# Reading a nanobody interface on a YbaB/EbfC protein

The starting design was a 126-residue nanobody, modelled against a YbaB/EbfC DNA-binding family protein from Rhodococcus. All structures and outcomes here were computed, not measured.

Target: MTEPLEGLISRGQRALNSMQGAAETLAGLRIVHRSPDGVVEVEVDSHGAVVGLDLAPDLTRESASRLGSIIVATAETAARDALARREVILRDMQSSLTET

Starting design: EVQLVESGGGLVQPGGSLRLSCAASGRTSSIQIMAWFRQAPGQEREFVAGIDWGGSRTLYADSVRGRFTNSRDNSKNTLYLQMNSLRAEDTAVYYCAASIRYYYDDWDDEARYDYWGQGTLVTVSS

The predicted pose of the binder on its target:
Amino acid sequence: MTEPLEGLISRGQRALNSMQGAAETLAGLRIVHRSPDGVVEVEVDSHGAVVGLDLAPDLTRESASRLGSIIVATAETAARDALARREVILRDMQSSLTET
Amino acid sequence: EVQLVESGGGLVQPGGSLRLSCAASGRTSSIQIMAWFRQAPGQEREFVAGIDWGGSRTLYADSVRGRFTNSRDNSKNTLYLQMNSLRAEDTAVYYCAASIRYYYDDWDDEARYDYWGQGTLVTVSS
């Protein structure tokens, strides 16, 4: 005899699958930003943490202070975009949960 | 892994219209950018249009701006390219491409794209 508990378990399993899918997408998310002058390229994960940094091969005309400022600004922009993209991924998961 | 399949190519007269489709399958949740490229005979492949798959940003090559429109159907994981006011110079094989990394700039760089379709031929001739 099927009872309300069996329905609750099925809904829980579908929700878990949807959340696991979002978690996998977030775990693989990489956001890449290049500075306007092309000197710096930063890669961040879904939390905005820097996981990669590429610098132009010829930096002889850049001061250390200016380069540091470019790196920070580029990383900040990438992190802001990562937060925005995380929101989209989570919103898609939320929509999936409400379609039952 | 992601698979991309283009369709909708064909023969059309100048001034006519076509709509291309690119159906994505596999791990489609990993897609961040989708784009159309094209290659005319004897030419290098060139960027046509791109779309931020997770957002609403779109970019167009100057040669197609105002005539071509990118759009997507999230429920079908399908990218569309509506091509209006077609010209002879639009004759090319059109390729769909997808990136699993989000790049803010340089969407016209082929190296940014991880997966490619087989192409669909569009011929504009009277």

Numbering runs sequentially along each chain, without an antibody scheme. The binder's CDR3 lay along a target strand and its adjoining loop, with Tyr102 hydrogen-bonded backbone to backbone with target Arg30 and Val32. Binder Arg101, Asp106 and Arg112 formed salt bridges with target Glu43, Arg34 and Glu41, respectively. On a target helix, Arg85 met the binder's Gln32 in CDR1 and Asp52 in CDR2.

Each round edited the best binder so far, the working design, and was compared with it.

## Round 1: R101E

This edit reversed the charge of CDR3's Arg101, which packed on target Arg30 and Val32 and paired with Glu43. Predicted affinity fell, and the edit was dropped. No reliable pose emerged, but a glutamate facing the target's Glu43 would probably turn attraction into repulsion.

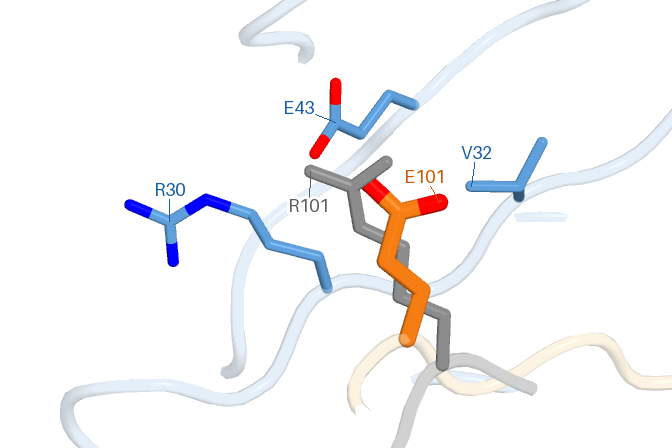
R101E beside target Arg30, Val32 and Glu43, with the old side chain gray, the new one orange and the target's residues blue. Only one of the repeated predictions is pictured each time, with dashes for its possible hydrogen bonds; only those that persist from model to model count as bonds in the text.

## Round 2: Y103I and R112K

In CDR3, Tyr103 rested on target Val32, while Arg112 bridged to target Glu41 and lay near the like-charged Arg34. The pair lowered predicted affinity and was discarded. Although the edits preserved hydrophobicity and positive charge, respectively, the binder could not be placed confidently. Neither can be blamed individually.

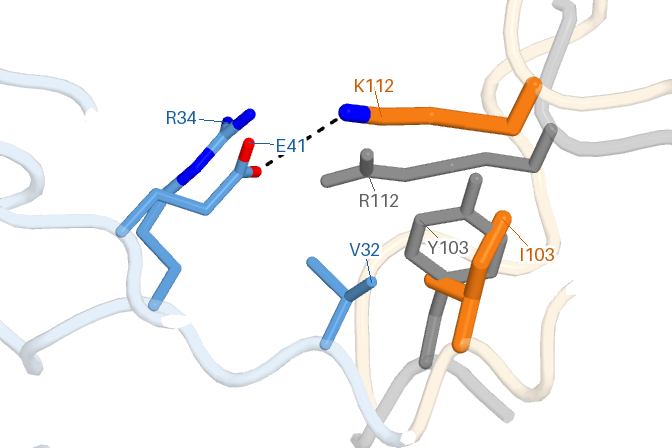
Y103I and R112K with target Val32, Arg34 and Glu41.

## Round 3: G54Q and R101L

Gly54 in CDR2 only grazed target Arg85 and Val88; Arg101 touched target Arg30, Val32 and Glu43. Predicted affinity dropped, so the starting design stayed. The pose was uncertain. Leucine cannot form a salt bridge, a plausible cost, though the glutamine may also have contributed.

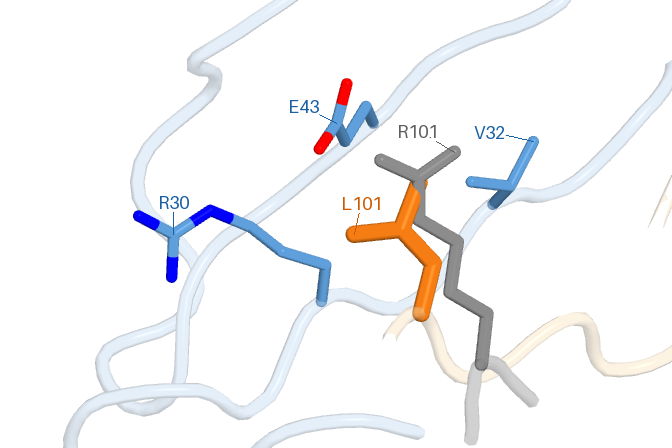
R101L with target Arg30, Val32 and Glu43.

## Round 4: Y103T

Threonine replaced the tyrosine lying against target Val32. The result was a fall in predicted affinity, and Tyr103 stayed. With no dependable pose, one can only infer that a small side chain replaces the ring's broad packing surface poorly.

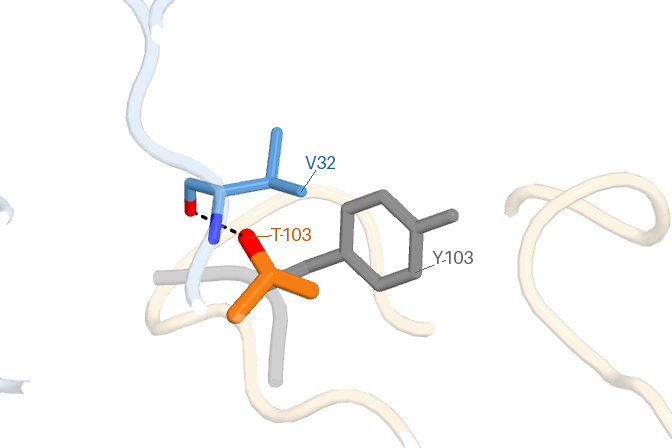
Y103T next to target Val32.

## Round 5: D106F

CDR3's Asp106, the salt-bridge partner of target Arg34, became phenylalanine. Predicted affinity was essentially unchanged, and the edit was not adopted. The ring packed on Arg34. Aromatic rings can lie favorably against arginine, so one interaction may have compensated for the other.

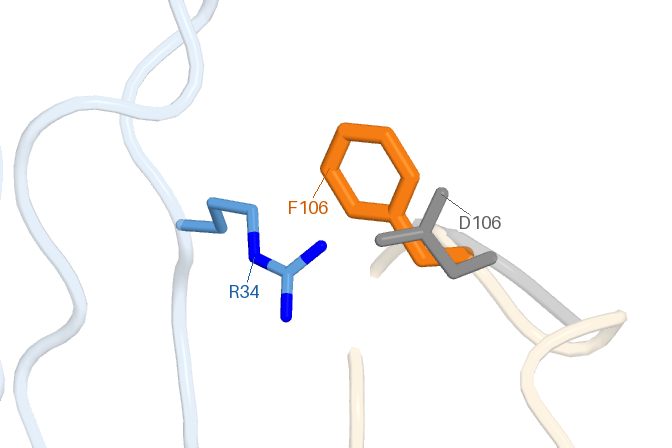
D106F next to target Arg34.

## Round 6: G54I

Isoleucine replaced the glycine that brushed the target helix at Arg85 and Val88. Predicted affinity rose sharply, making this the working design.

Ile54 packed on target Arg85 and Ile89. Hydrogen bonds also appeared from the backbone of binder Ser29 to target Thr25, and from binder Asp105 to the backbone of target Arg34. The branched hydrocarbon probably filled space that glycine had left empty, against Ile89 and the nonpolar stem of Arg85, helping the other loops settle.

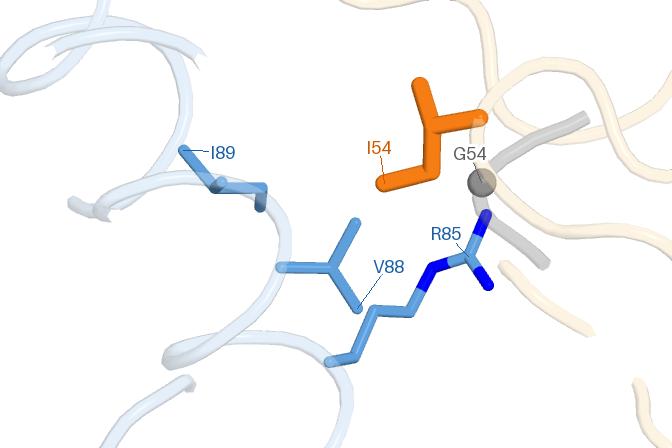
G54I with target Arg85, Val88 and Ile89.

## Round 7: Y104E

Tyr104 in CDR3 packed on target His33 and shared a backbone hydrogen bond with target Val32. With glutamate there, predicted affinity held about level, and the working design was retained.

Glu104 sat near the target's like-charged Asp81. Binder Arg101 gained packing on target Val32, while binder Gln32 left target Leu29 and Asp105 lost its hydrogen bond. These mostly unfavorable changes do not explain the even outcome.

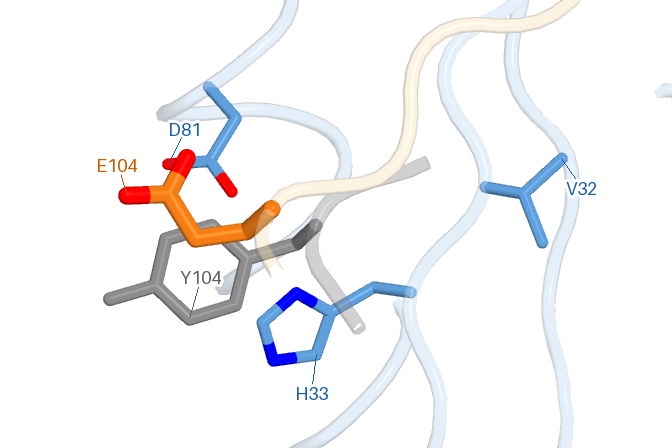
Y104E with target Val32, His33 and Asp81.

## Round 8: Y103R

Arginine took over from the tyrosine on target Val32. Predicted affinity declined, and the edit was set aside.

Arg103 still packed on Val32 and added a salt bridge to target Glu41. However, binder Tyr104 lost its backbone bond to Val32 and its packing on His33, and binder Gln32 left target Leu29. The ring at 103 may help position the loop in a way that a new charge pair cannot replace.

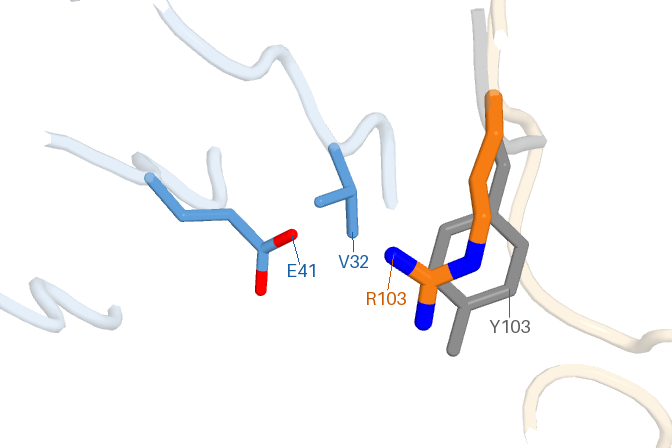
Y103R with target Val32 and Glu41.

## Round 9: I54A

This edit shortened the isoleucine packed on target Arg85 and Ile89. Predicted affinity fell steeply, so Ile54 remained.

Alanine only skimmed target Arg85, Val88 and Asp92, and the binder's Gln32, Tyr104 and Asp105 lost contacts too. Like glycine, it was probably too small to support the binder against the helix.

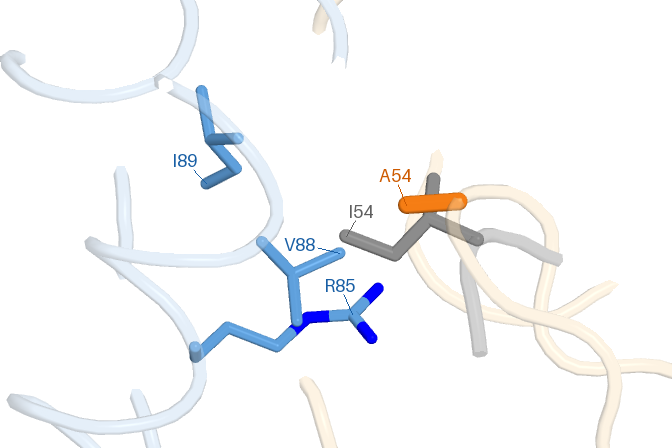
I54A with target Arg85, Val88 and Ile89.

## Round 10: Q32L and D105N

Binder Gln32 packed on target Leu29 and hydrogen-bonded to Arg85, while Asp105 in CDR3 bonded to the backbone of target Arg34. Predicted affinity neither rose nor fell appreciably, and neither edit was kept.

Leu32 retained only the packing. Asn105 preserved its hydrogen bond and also packed on Arg34, while binder Tyr102 gained a hydrogen bond to Arg85. Gains and losses may have cancelled.

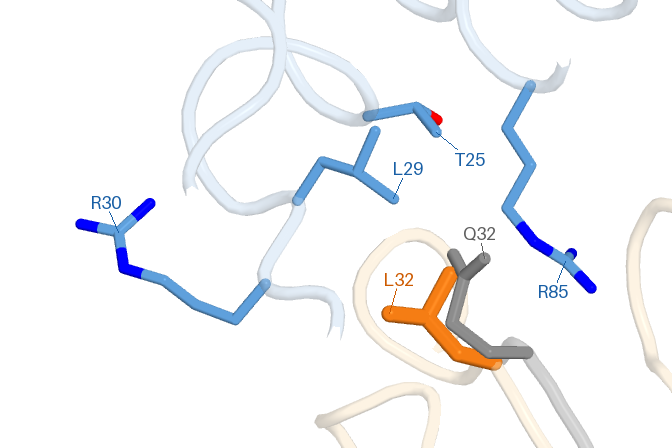
Q32L with target Thr25, Leu29, Arg30 and Arg85.

## Round 11: Y104E and R112I

Tyr104, which contacted target Val32 and His33, again became glutamate. Isoleucine replaced Arg112, which lay between the target's attractive Glu41 and repulsive Arg34. A large rise in predicted affinity followed, and both edits entered the working design.

Glu104 again sat near target Asp81, and Ile112 scarcely reached Arg34. Binder Asp109 gained a salt bridge with Arg34, Ile54 extended its packing to target Asp92, and Arg101 packed on Val32. Binder Ser29, Gln32 and Asp105 lost contacts.

Y104E alone had been neutral, which points to R112I or to the combination. Removing a positive charge near Arg34 may have let the acidic CDR3 engage it better, outweighing the lost bridge to Glu41.

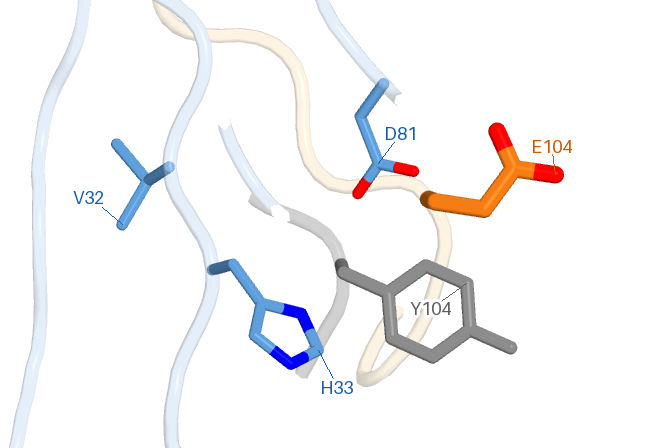
Y104E with target Val32, His33 and Asp81.

## Round 12: I54L and E104Y

Ile54, packed on target Arg85, Ile89 and Asp92, became leucine, and Glu104, near target Asp81, reverted to tyrosine. Predicted affinity went down, and both edits were dropped.

Leu54 kept Ile89 and Asp92 but missed Arg85, while Tyr104 packed on Asp81. Binder Arg101 gained a bridge to target Glu41, but Gln32 lost its bond to Arg85 and Tyr102 left target Ile31. Leucine's different branching may fit less well, although the reversion could equally be responsible.

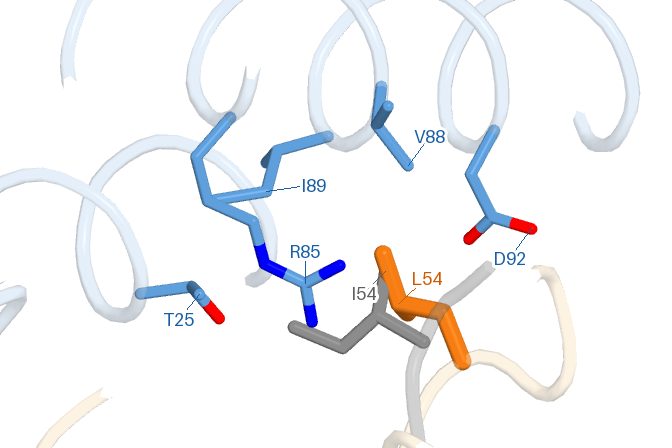
I54L with target Thr25, Arg85, Val88, Ile89 and Asp92.

## Round 13: Y102E and D106P

Tyr102 paired its backbone with target Arg30 and Val32 and packed on Ile31 and Arg85. Asp106 both packed on and bridged to target Arg34. Predicted affinity plunged, and the working design stood.

No trustworthy pose was found. Glutamate would put charge against the hydrophobic Ile31, while proline would remove a salt bridge and constrain the loop. Either could have been costly.

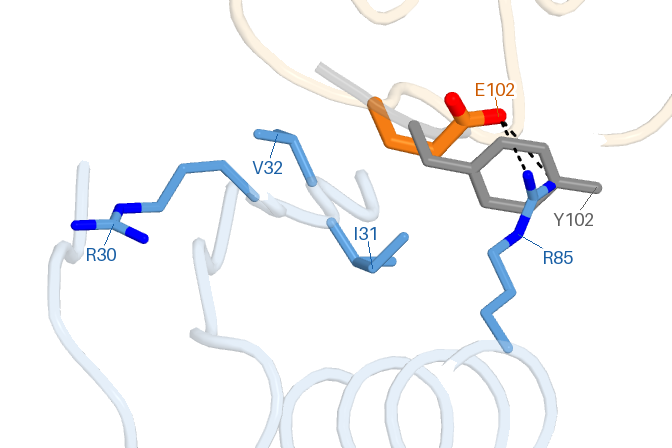
Y102E with target Arg30, Ile31, Val32 and Arg85.

## Round 14: Y102N

Here Tyr102, lying against target Ile31 and Arg85, was edited alone. The fall in predicted affinity was large, and tyrosine was kept.

The binder's placement became uncertain. Asparagine can make the same backbone hydrogen bonds, so the loss probably reflected the missing ring, which could pack against both strand and helix.

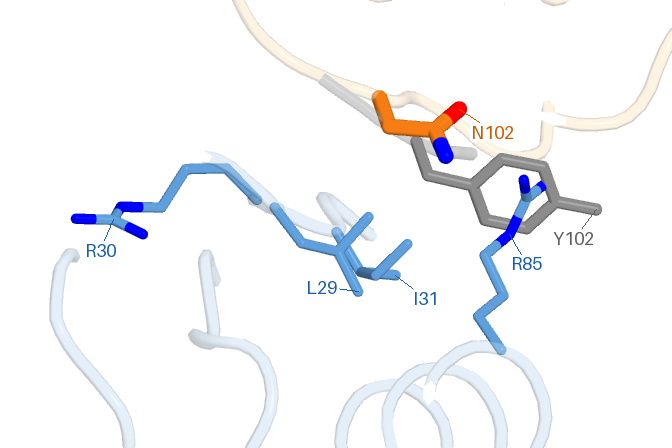
Y102N with target Leu29, Arg30, Ile31 and Arg85.

## Round 15: Q32F and D109N

Binder Gln32 hydrogen-bonded to target Arg85, and Asp109 in CDR3 bridged to target Arg34. Together the edits sent predicted affinity far down, and neither was carried forward.

Phe32 packed on target Thr25, Gly28 and Leu29, while Asn109 made no lasting contact. Binder Glu104 gained packing on target His33, but Ile54 lost its packing on the helix. The bulky ring may have pushed CDR2 away, though the missing salt bridge could also have mattered.

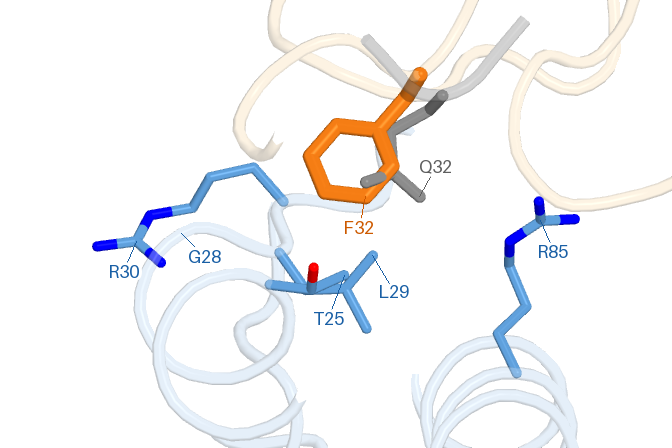
Q32F with target Thr25, Gly28, Leu29, Arg30 and Arg85.

## Round 16: I54F and Y103K

Phenylalanine replaced the isoleucine on target Arg85, Ile89 and Asp92, and lysine replaced the tyrosine on target Val32. Predicted affinity dropped heavily, leaving the working design unchanged.

There was no convincing pose. Phenylalanine may have crowded the helix, but other replacements of Tyr103 had also fared poorly, so the cause remained unresolved.

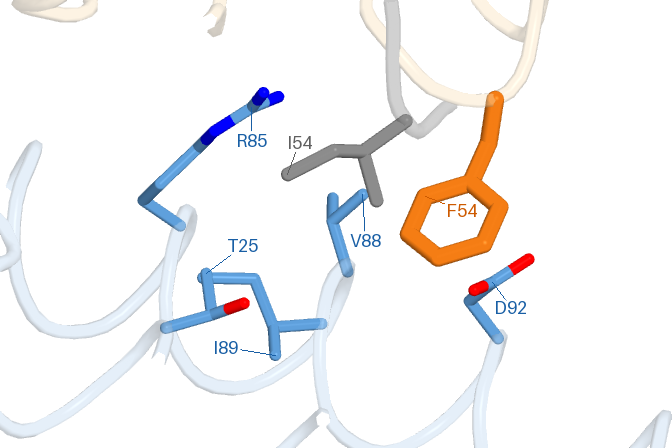
I54F, laid onto the working design's pose, with target Thr25, Arg85, Val88, Ile89 and Asp92.

## Round 17: I54D

Aspartate replaced Ile54 against target Arg85, Ile89 and Asp92. Predicted affinity fell a long way, and the edit was discarded.

The pose could not be established. Although Arg85 offered an opposite charge, aspartate would sacrifice hydrophobic packing and approach the negative Asp92, both likely penalties.

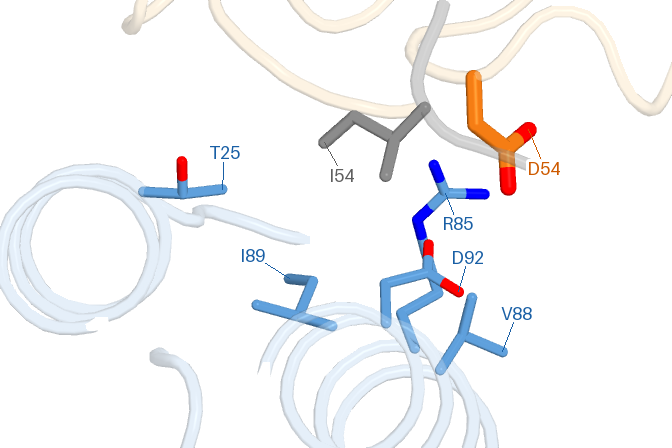
I54D with target Thr25, Arg85, Val88, Ile89 and Asp92.

## Round 18: S29T and Y102L

Binder Ser29 in CDR1 lightly touched target Thr25, while Tyr102 contacted target Arg30, Ile31, Val32 and Arg85. Predicted affinity fell markedly, so neither edit was retained.

Thr29 grazed target Glu24 and Thr25. Leu102 preserved the tyrosine's backbone bonds and packing partners, yet binder Ile54 lost target Ile89 and Asp92. The ring may help hold CDR2 in register with the helix, although S29T was not tested separately.

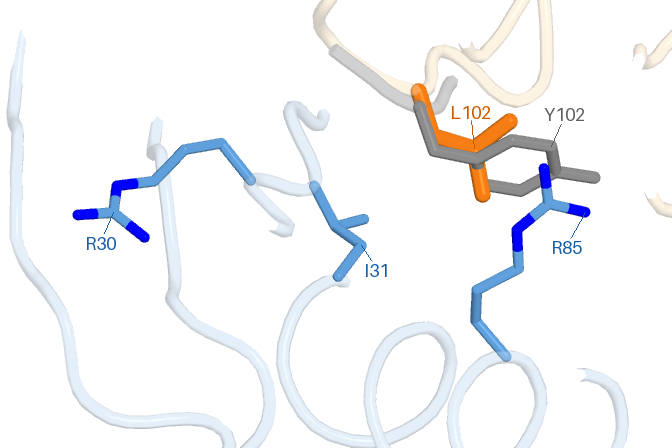
Y102L with target Arg30, Ile31 and Arg85.

## What the target wants from a binder

The best design came from round 11 and carried G54I, Y104E and R112I. Its modelled interface was confident, and its predicted affinity was far above the start.

Final design: EVQLVESGGGLVQPGGSLRLSCAASGRTSSIQIMAWFRQAPGQEREFVAGIDWIGSRTLYADSVRGRFTNSRDNSKNTLYLQMNSLRAEDTAVYYCAASIRYYEDDWDDEAIYDYWGQGTLVTVSS

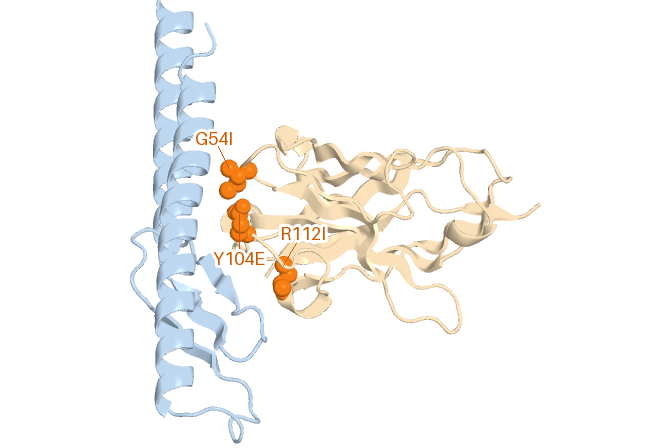
The whole final complex, with the target pale blue, the binder pale orange and the side chains that differ from the start as orange spheres.

Against the target helix, the predictions favored a medium-sized, branched hydrophobic side chain at binder position 54, with isoleucine the best tried. Along the target strand, they favored tyrosine at binder positions 102 and 103, and arginine at 101 facing target Glu43.

Around the target's arginines, the favored design offered acidic and polar partners: Asp106 and Asp109 for Arg34, and Asp52 and Gln32 for Arg85. Position 106 tolerated phenylalanine in the starting design, and Asp52 was never varied. Uncharged isoleucine at binder position 112 was favored, with the caveat that it was only tested alongside Glu104.

The predictions argued against tiny or acidic side chains at 54, a negative charge at 101, and replacing either tyrosine at 102 or 103. They also cautioned against edits that added a local contact while loosening the binder's hold on the strand or helix.